The target is the acyl-coenzyme A thioesterase THEM4 from a Planctomycetota bacterium, and the sequence used may represent only one domain. Its site combines helices bearing both hydrophobic and acidic side chains with neighboring loops. The binder is a nanobody, numbered sequentially rather than by an antibody scheme. All structures are predicted, and every verdict on binding is calculated from them, not measured.

Target sequence: MKMDKKTPYRLPQHGQCFLCSPNSGSGVDIVFYTDGKVITGKTTLKEMHQGPPGHSHGGVLLALLDEAMGAAAWVNGYPVLAAHVEGDFKNPVPLGREIEIKAWVKESKGRKVFTEAEIHLDGGTLATVGKGIFIVAEKFFESKMPEIQKAIEDGSPVSAPEKEKERE

Starting nanobody: EVQLVESGGGLVQAGGSLRLFCAASGFLSSRLYTAWLRQAPGKRREWVALISSDGTQYYADSVKDRFTISRDNAKNTVSLQMNSLKPEDTAIYFCARAIRSLRFLWGQGTQVTVSS

Predicted starting complex, target first:
Amino acid sequence: MKMDKKTPYRLPQHGQCFLCSPNSGSGVDIVFYTDGKVITGKTTLKEMHQGPPGHSHGGVLLALLDEAMGAAAWVNGYPVLAAHVEGDFKNPVPLGREIEIKAWVKESKGRKVFTEAEIHLDGGTLATVGKGIFIVAEKFFESKMPEIQKAIEDGSPVSAPEKEKERE
Amino acid sequence: EVQLVESGGGLVQAGGSLRLFCAASGFLSSRLYTAWLRQAPGKRREWVALISSDGTQYYADSVKDRFTISRDNAKNTVSLQMNSLKPEDTAIYFCARAIRSLRFLWGQGTQVTVSS
Repeated sequence: MKMDKKTPYRLPQHGQCFLCSPNSGSGVDIVFYTDGKVITGKTTLKEMHQGPPGHSHGGVLLALLDEAMGAAAWVNGYPVLAAHVEGDFKNPVPLGREIEIKAWVKESKGRKVFTEAEIHLDGGTLATVGKGIFIVAEKFFESKMPEIQKAIEDGSPVSAPEKEKERE
Repeated sequence: EVQLVESGGGLVQAGGSLRLFCAASGFLSSRLYTAWLRQAPGKRREWVALISSDGTQYYADSVKDRFTISRDNAKNTVSLQMNSLKPEDTAIYFCARAIRSLRFLWGQGTQVTVSS
């Protein structure tokens, strides 16, 4: 029987995620989706994210790149920490205008996972290109086993909402 | 959307065995951290077992030596073999899989009932 090949799945949010949790106070509140290889997400940045007048701070864009590329590594089966993240800022990102970020794994070599990402404006203009090197870090995550177990217990069982924008 | 499906639950007599399965539909790699948890009626949810990405197994003290978590990469499944079952093992059992540091995707659960 054929599985749904292309239905993107919403990634769950959790309480203290700086970028994806509405409880963090960051205001970014991005929701990521994935088909198991590619991460996508959309958000509209606000005055609190301003760098240049009327436009996003570059550091906010780097944080988005980092989170999306890390998520891409994880959904592809790599439990990683970031070792290197870089961004090329091709066009300024206006506040109040929806942007879309996409991220994916380009390749892996040993413990290194090479990722790429792009941020596009709502008209399709390429605004930012990201590249990352992430390191498989099983020993680090094993050392955090008590925190991992607590996070598992505190997470909610998912009968996730069917479509999107569900956070029940 | 549910992206993990548990199966293998049912009714069993004390002392018996059951094997639960956790299958991911579509894209989720079985190499990610996968855990089993359970919630008995009126009780808080508790973790039961976890298998890490490199295959290291962890167990709650209450099930140690009776339960075994394992991974079958060919079938992209994680299973929980439960032996010497006791009435206090009665619960809804859930699997959860890490998809980002401390971010988990959950299944809907499967009922295990152990009668005396």

The starting design is the initial lead, and each candidate is made from and compared with the current lead. Changes are always in the binder, and the residues they contact belong to the target.

The first candidate, F27Y+I99M, alters CDR1 F27, which lies against Y9, T34, D35 and G36, and CDR3 I99, which touches L11 and P12. The calculation is indifferent to the pair. Y27 gives up T34, while M99 adds Y9 and V75. Both changes are chemically conservative, which may explain the tolerance, and neither is kept.

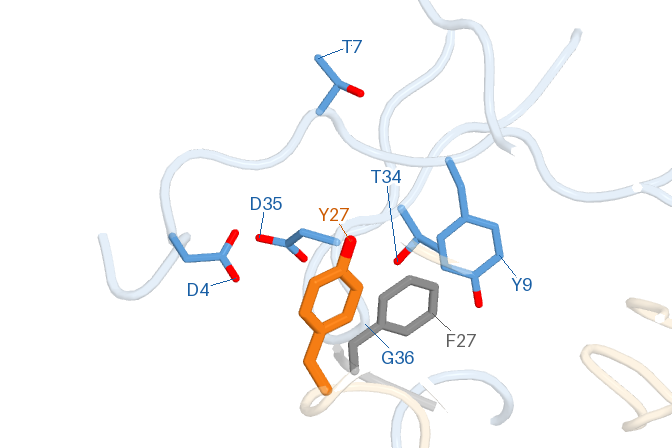
F27Y near target Y9, T34, D35 and G36, with the old side chain gray, the new one orange and target residues blue. Here and below, any dashes link polar atoms that lie close in one sampled model; the discussion ignores those that don't recur across predictions.

F27L+Y58A replaces the same phenylalanine together with CDR2 Y58, which rests on M145. This candidate is expected to be a weaker binder, and no reliable complex emerges. Losing aromatic surface could be responsible, although the two positions cannot be separated.

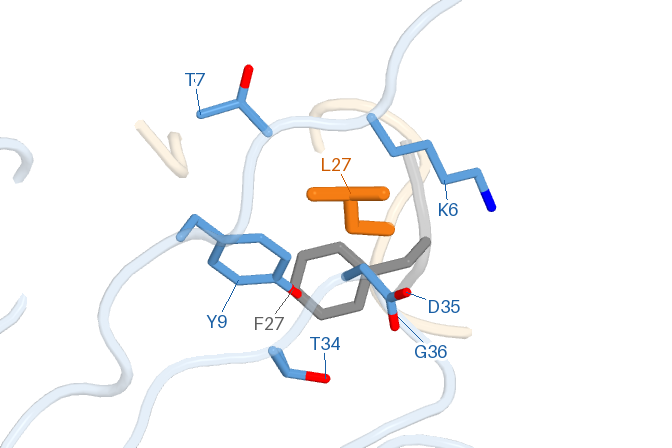
F27L beside target Y9, T34, D35 and G36.

S101L enlarges a CDR3 serine that touches F141. Predicted binding is about the same, so the lead stands. L101 reaches W74 and F140 as well, and binder Y33 gains a hydrogen bond to E138, but binder L50 leaves M145. Gains and losses may cancel.

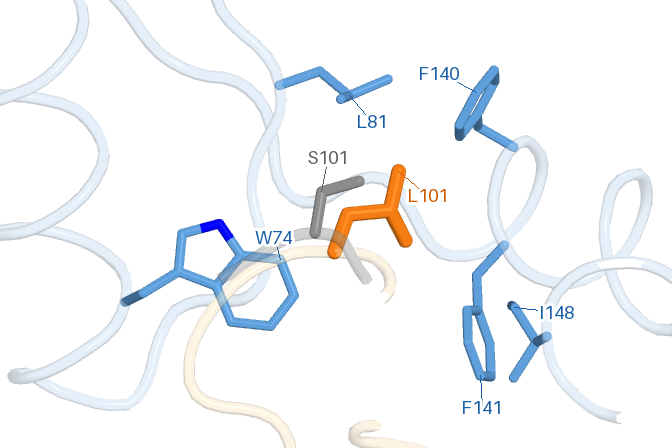
S101L among target W74, F140 and F141.

L32F+S101H changes that serine along with CDR1 L32, which sits against W74 and G77. The combination is disfavored by the calculation. With no dependable pose to inspect, crowding by either new ring is only a conjecture.

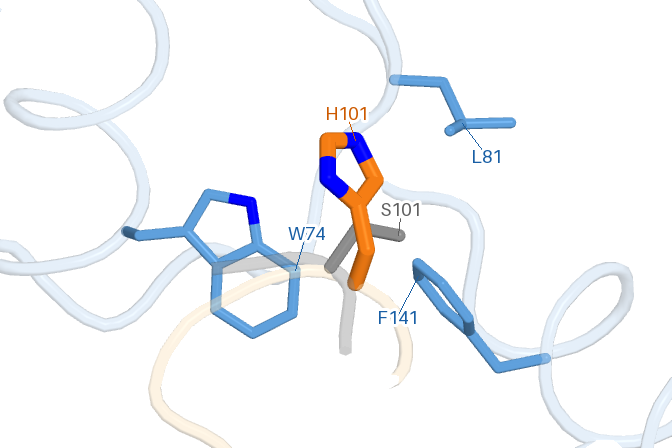
S101H with target W74, L81 and F141.

In L50A+L105W, CDR2 L50 starts in contact with M145, whereas CDR3 L105 only grazes P12. The pair is computed to be unfavorable, and the binder cannot be placed with confidence. Alanine may leave M145 uncovered, or tryptophan may be too bulky.

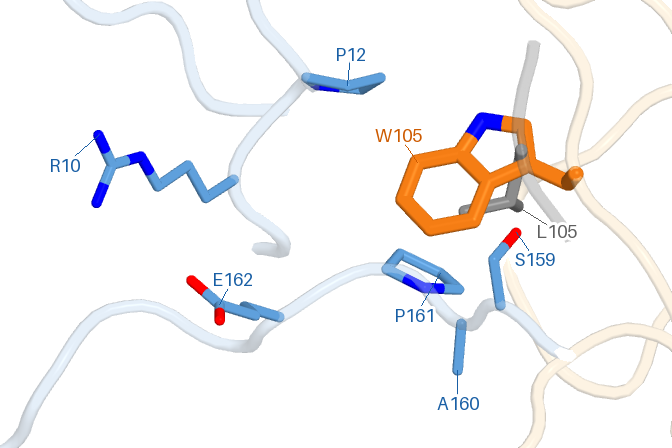
L105W near target R10, P12 and P161.

L32K introduces a charge where the leucine meets W74 and G77. A weaker binder is expected, and the model settles on no convincing arrangement. Because this change is made alone, it suggests that the surface by W74 suits a nonpolar side chain better than a charged one.

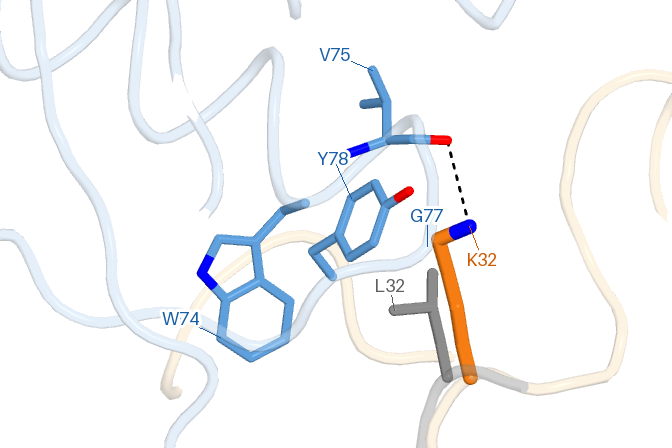
L32K next to target W74, V75 and G77.

Y33F+L50E removes the hydroxyl from CDR1 Y33, which contacts P79 and F141, and makes the residue facing M145 acidic. The calculation disfavors this candidate and offers no trustworthy pose. A carboxylate beside methionine, on a helix that already carries E142, is plausibly costly, but the missing hydroxyl could also matter.

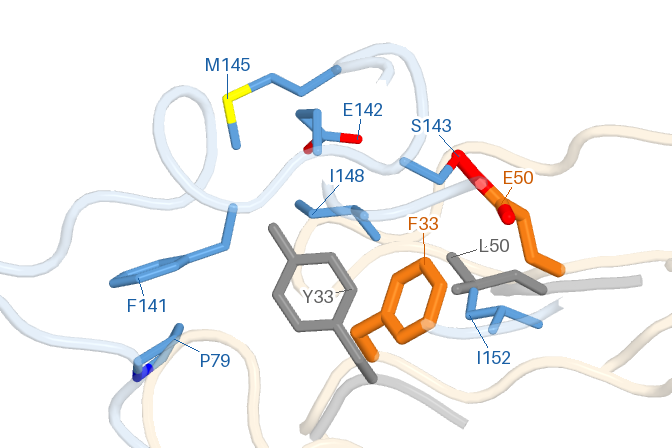
Y33F+L50E with target P79, F141, E142 and M145.

S101R places a long, basic side chain at the serine touching F141. It is strongly favored by the calculation and becomes the current lead. R101 forms a salt bridge with E67, and the binder shifts: its Y33 packs against and hydrogen-bonds to E142, and its L4 meets V158, while some contacts with D35, P79 and E138 lapse. Since leucine made no difference here, reaching the acidic E67 with a positive charge probably matters more than bulk.

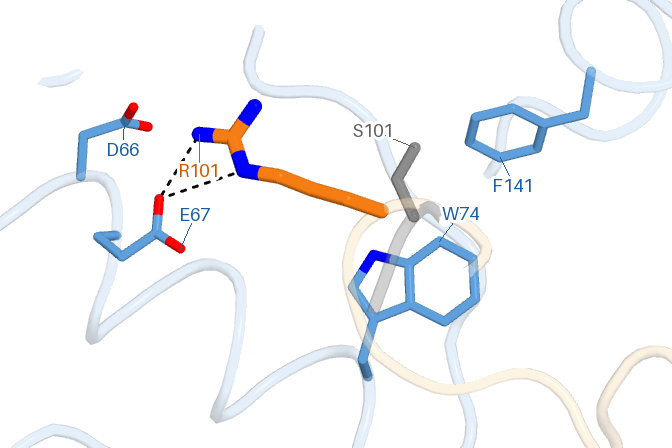
S101R amid target D66, E67, W74 and F141.

A98Q lengthens a CDR3 alanine that only brushes W74. The result is computed to be highly unfavorable. Q98 lies against W74, but binder Y33 trades E142 for I148, and binder L4 loses V158. The larger side chain seems to disturb the arrangement that came with R101.

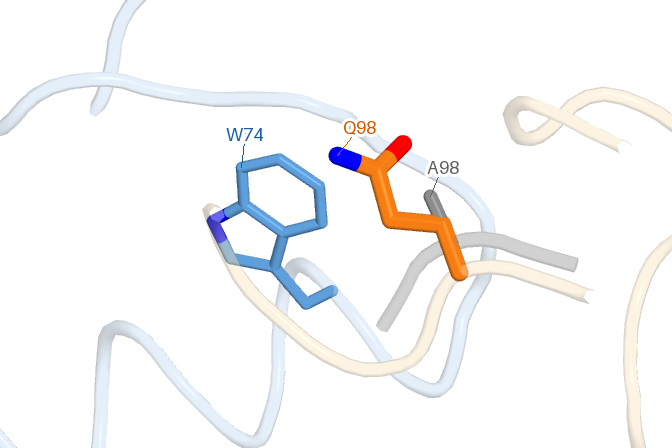
A98Q beside target W74.

D54G+R100F removes two charges. CDR2 D54 sits near the like-charged E138 and E142, while CDR3 R100 forms a salt bridge with E67 and touches G70, A71 and W74. This candidate is expected to be a stronger binder and takes over as lead. G54 makes a backbone hydrogen bond to E138, and F100 nestles among target L11, F32, E67, A71 and W74. Relief of repulsion and new nonpolar contact may each contribute, and R101 still pairs with E67.

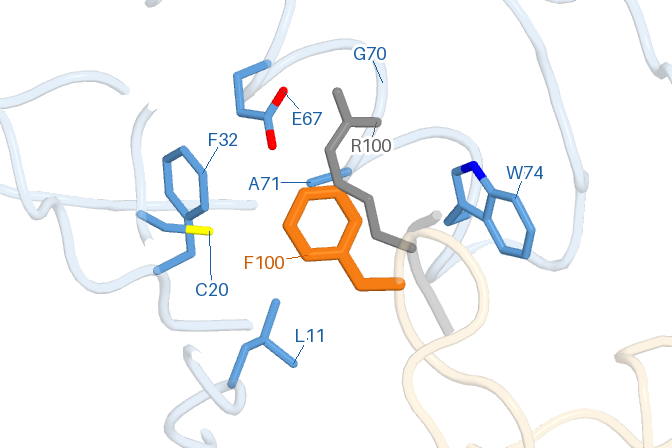
R100F surrounded by target L11, F32, E67, A71 and W74.

F100M substitutes a flexible chain for the ring in that pocket. The calculation shows no real preference, and F100 stays. M100 retains target L11, F32 and A71 but not E67 or W74, while binder R101 gains a hydrogen bond to the D66 backbone. An aromatic ring therefore appears dispensable.

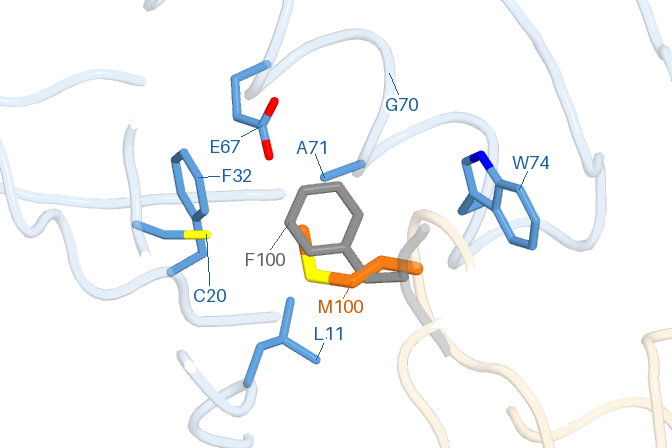
F100M with target L11, F32, A71 and W74.

R101K exchanges the arginine paired with E67 for the other strongly basic residue. Expected binding is essentially unchanged, and arginine is retained. K101 preserves the salt bridge and touches H14 and W74, supporting the inference that charge and reach are what this position needs.

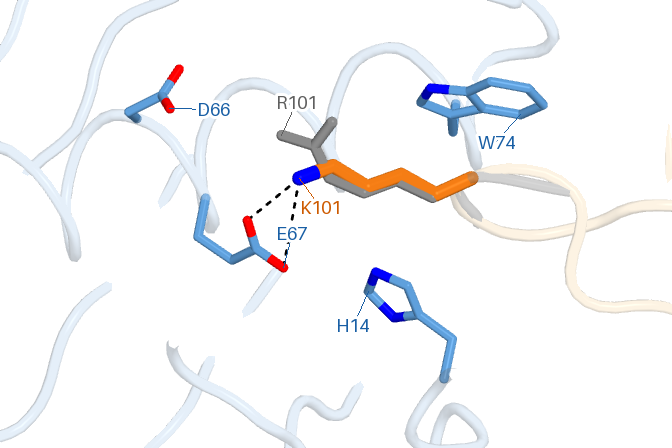
R101K near target H14, E67 and W74.

L105I reshapes a leucine that now contacts Y9, S156 and V158. The change is computed to be neutral and is not adopted. I105 holds only V158, and the binder loses hydrogen bonds to E138 and the P12 backbone as well as its L4 contact. New contacts from binder F100 and R101 to H14 perhaps compensate.

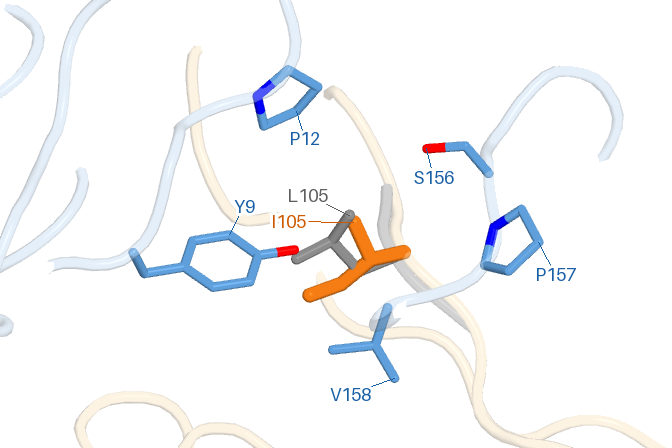
L105I alongside target Y9, S156 and V158.

S52R replaces a CDR2 serine that hydrogen-bonds to E142. It is expected to be a much weaker binder. R52 does form a salt bridge with E142, but the pose moves: binder A35 and L37 leave I152, and L4 leaves V158, despite new contacts with L11, V75 and A151. Accommodating the long side chain apparently costs more framework and neighboring packing than the ion pair repays.

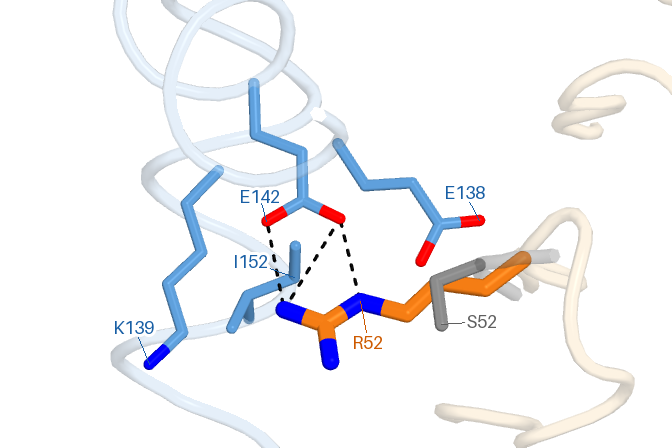
S52R with target E138, E142 and I152.

I99V+F100N shrinks both the isoleucine on P12 and the phenylalanine among target L11, F32, E67, A71 and W74. The pair is favored by the calculation and becomes the lead. V99 keeps P12, whereas N100 touches only A71. Binder L32 gains W74 and P79, and R101 gains H14, though R103 loses its hydrogen bond to the P12 backbone. Smaller residues may let the loops settle, but the contacts do not clearly explain the gain, and neither change can be credited alone.

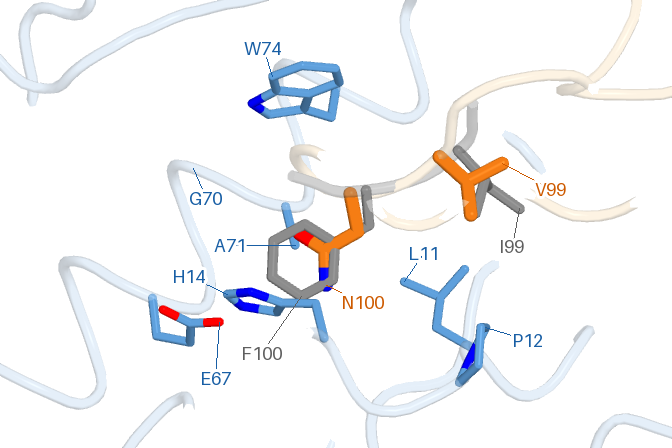
I99V+F100N near target L11, P12, A71 and W74.

The best design overall is thus D54G+I99V+R100N+S101R. Its interface is modelled with confidence, and it is expected to be a much stronger binder than the starting nanobody.

Final sequence: EVQLVESGGGLVQAGGSLRLFCAASGFLSSRLYTAWLRQAPGKRREWVALISSGGTQYYADSVKDRFTISRDNAKNTVSLQMNSLKPEDTAIYFCARAVNRLRFLWGQGTQVTVSS

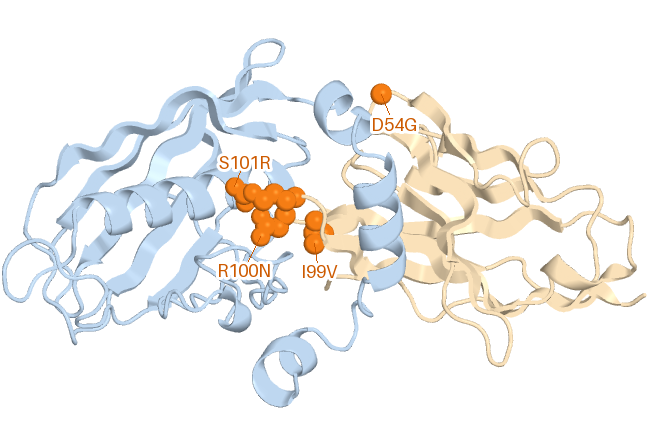
The final complex, with the target pale blue, the binder pale orange and side chains that differ from the start as orange spheres.

Against this target, the predictions most clearly favor a long, basic residue at binder position 101, arginine or lysine, reaching target E67. They also favor keeping a nonpolar residue at binder position 32 against W74 and a small one at 98. Target E138 and E142 are met by neutral hydrogen-bonding groups from binder Y33, S52, S53, G54 and Y58. Position 100 is more permissive, accepting phenylalanine, methionine or, alongside V99, asparagine.

The remaining modelled interface is largely hydrophobic, although its positions are mostly untested individually. Binder F27 covers target Y9, L50 and Y58 cover M145, and L102, F104, L37 and W47 line the helix bearing I148 and I152. Binder F104 and W106 add backbone hydrogen bonds to the target's S156–V158 loop.

The predictions argue against lysine at binder position 32, glutamine at 98 and arginine at 52. More tentatively, because the evidence comes from paired changes, they discourage an acid at 50 or 54 and trimming the side chains over M145. A new salt bridge appears worthwhile only when the surrounding packing survives it.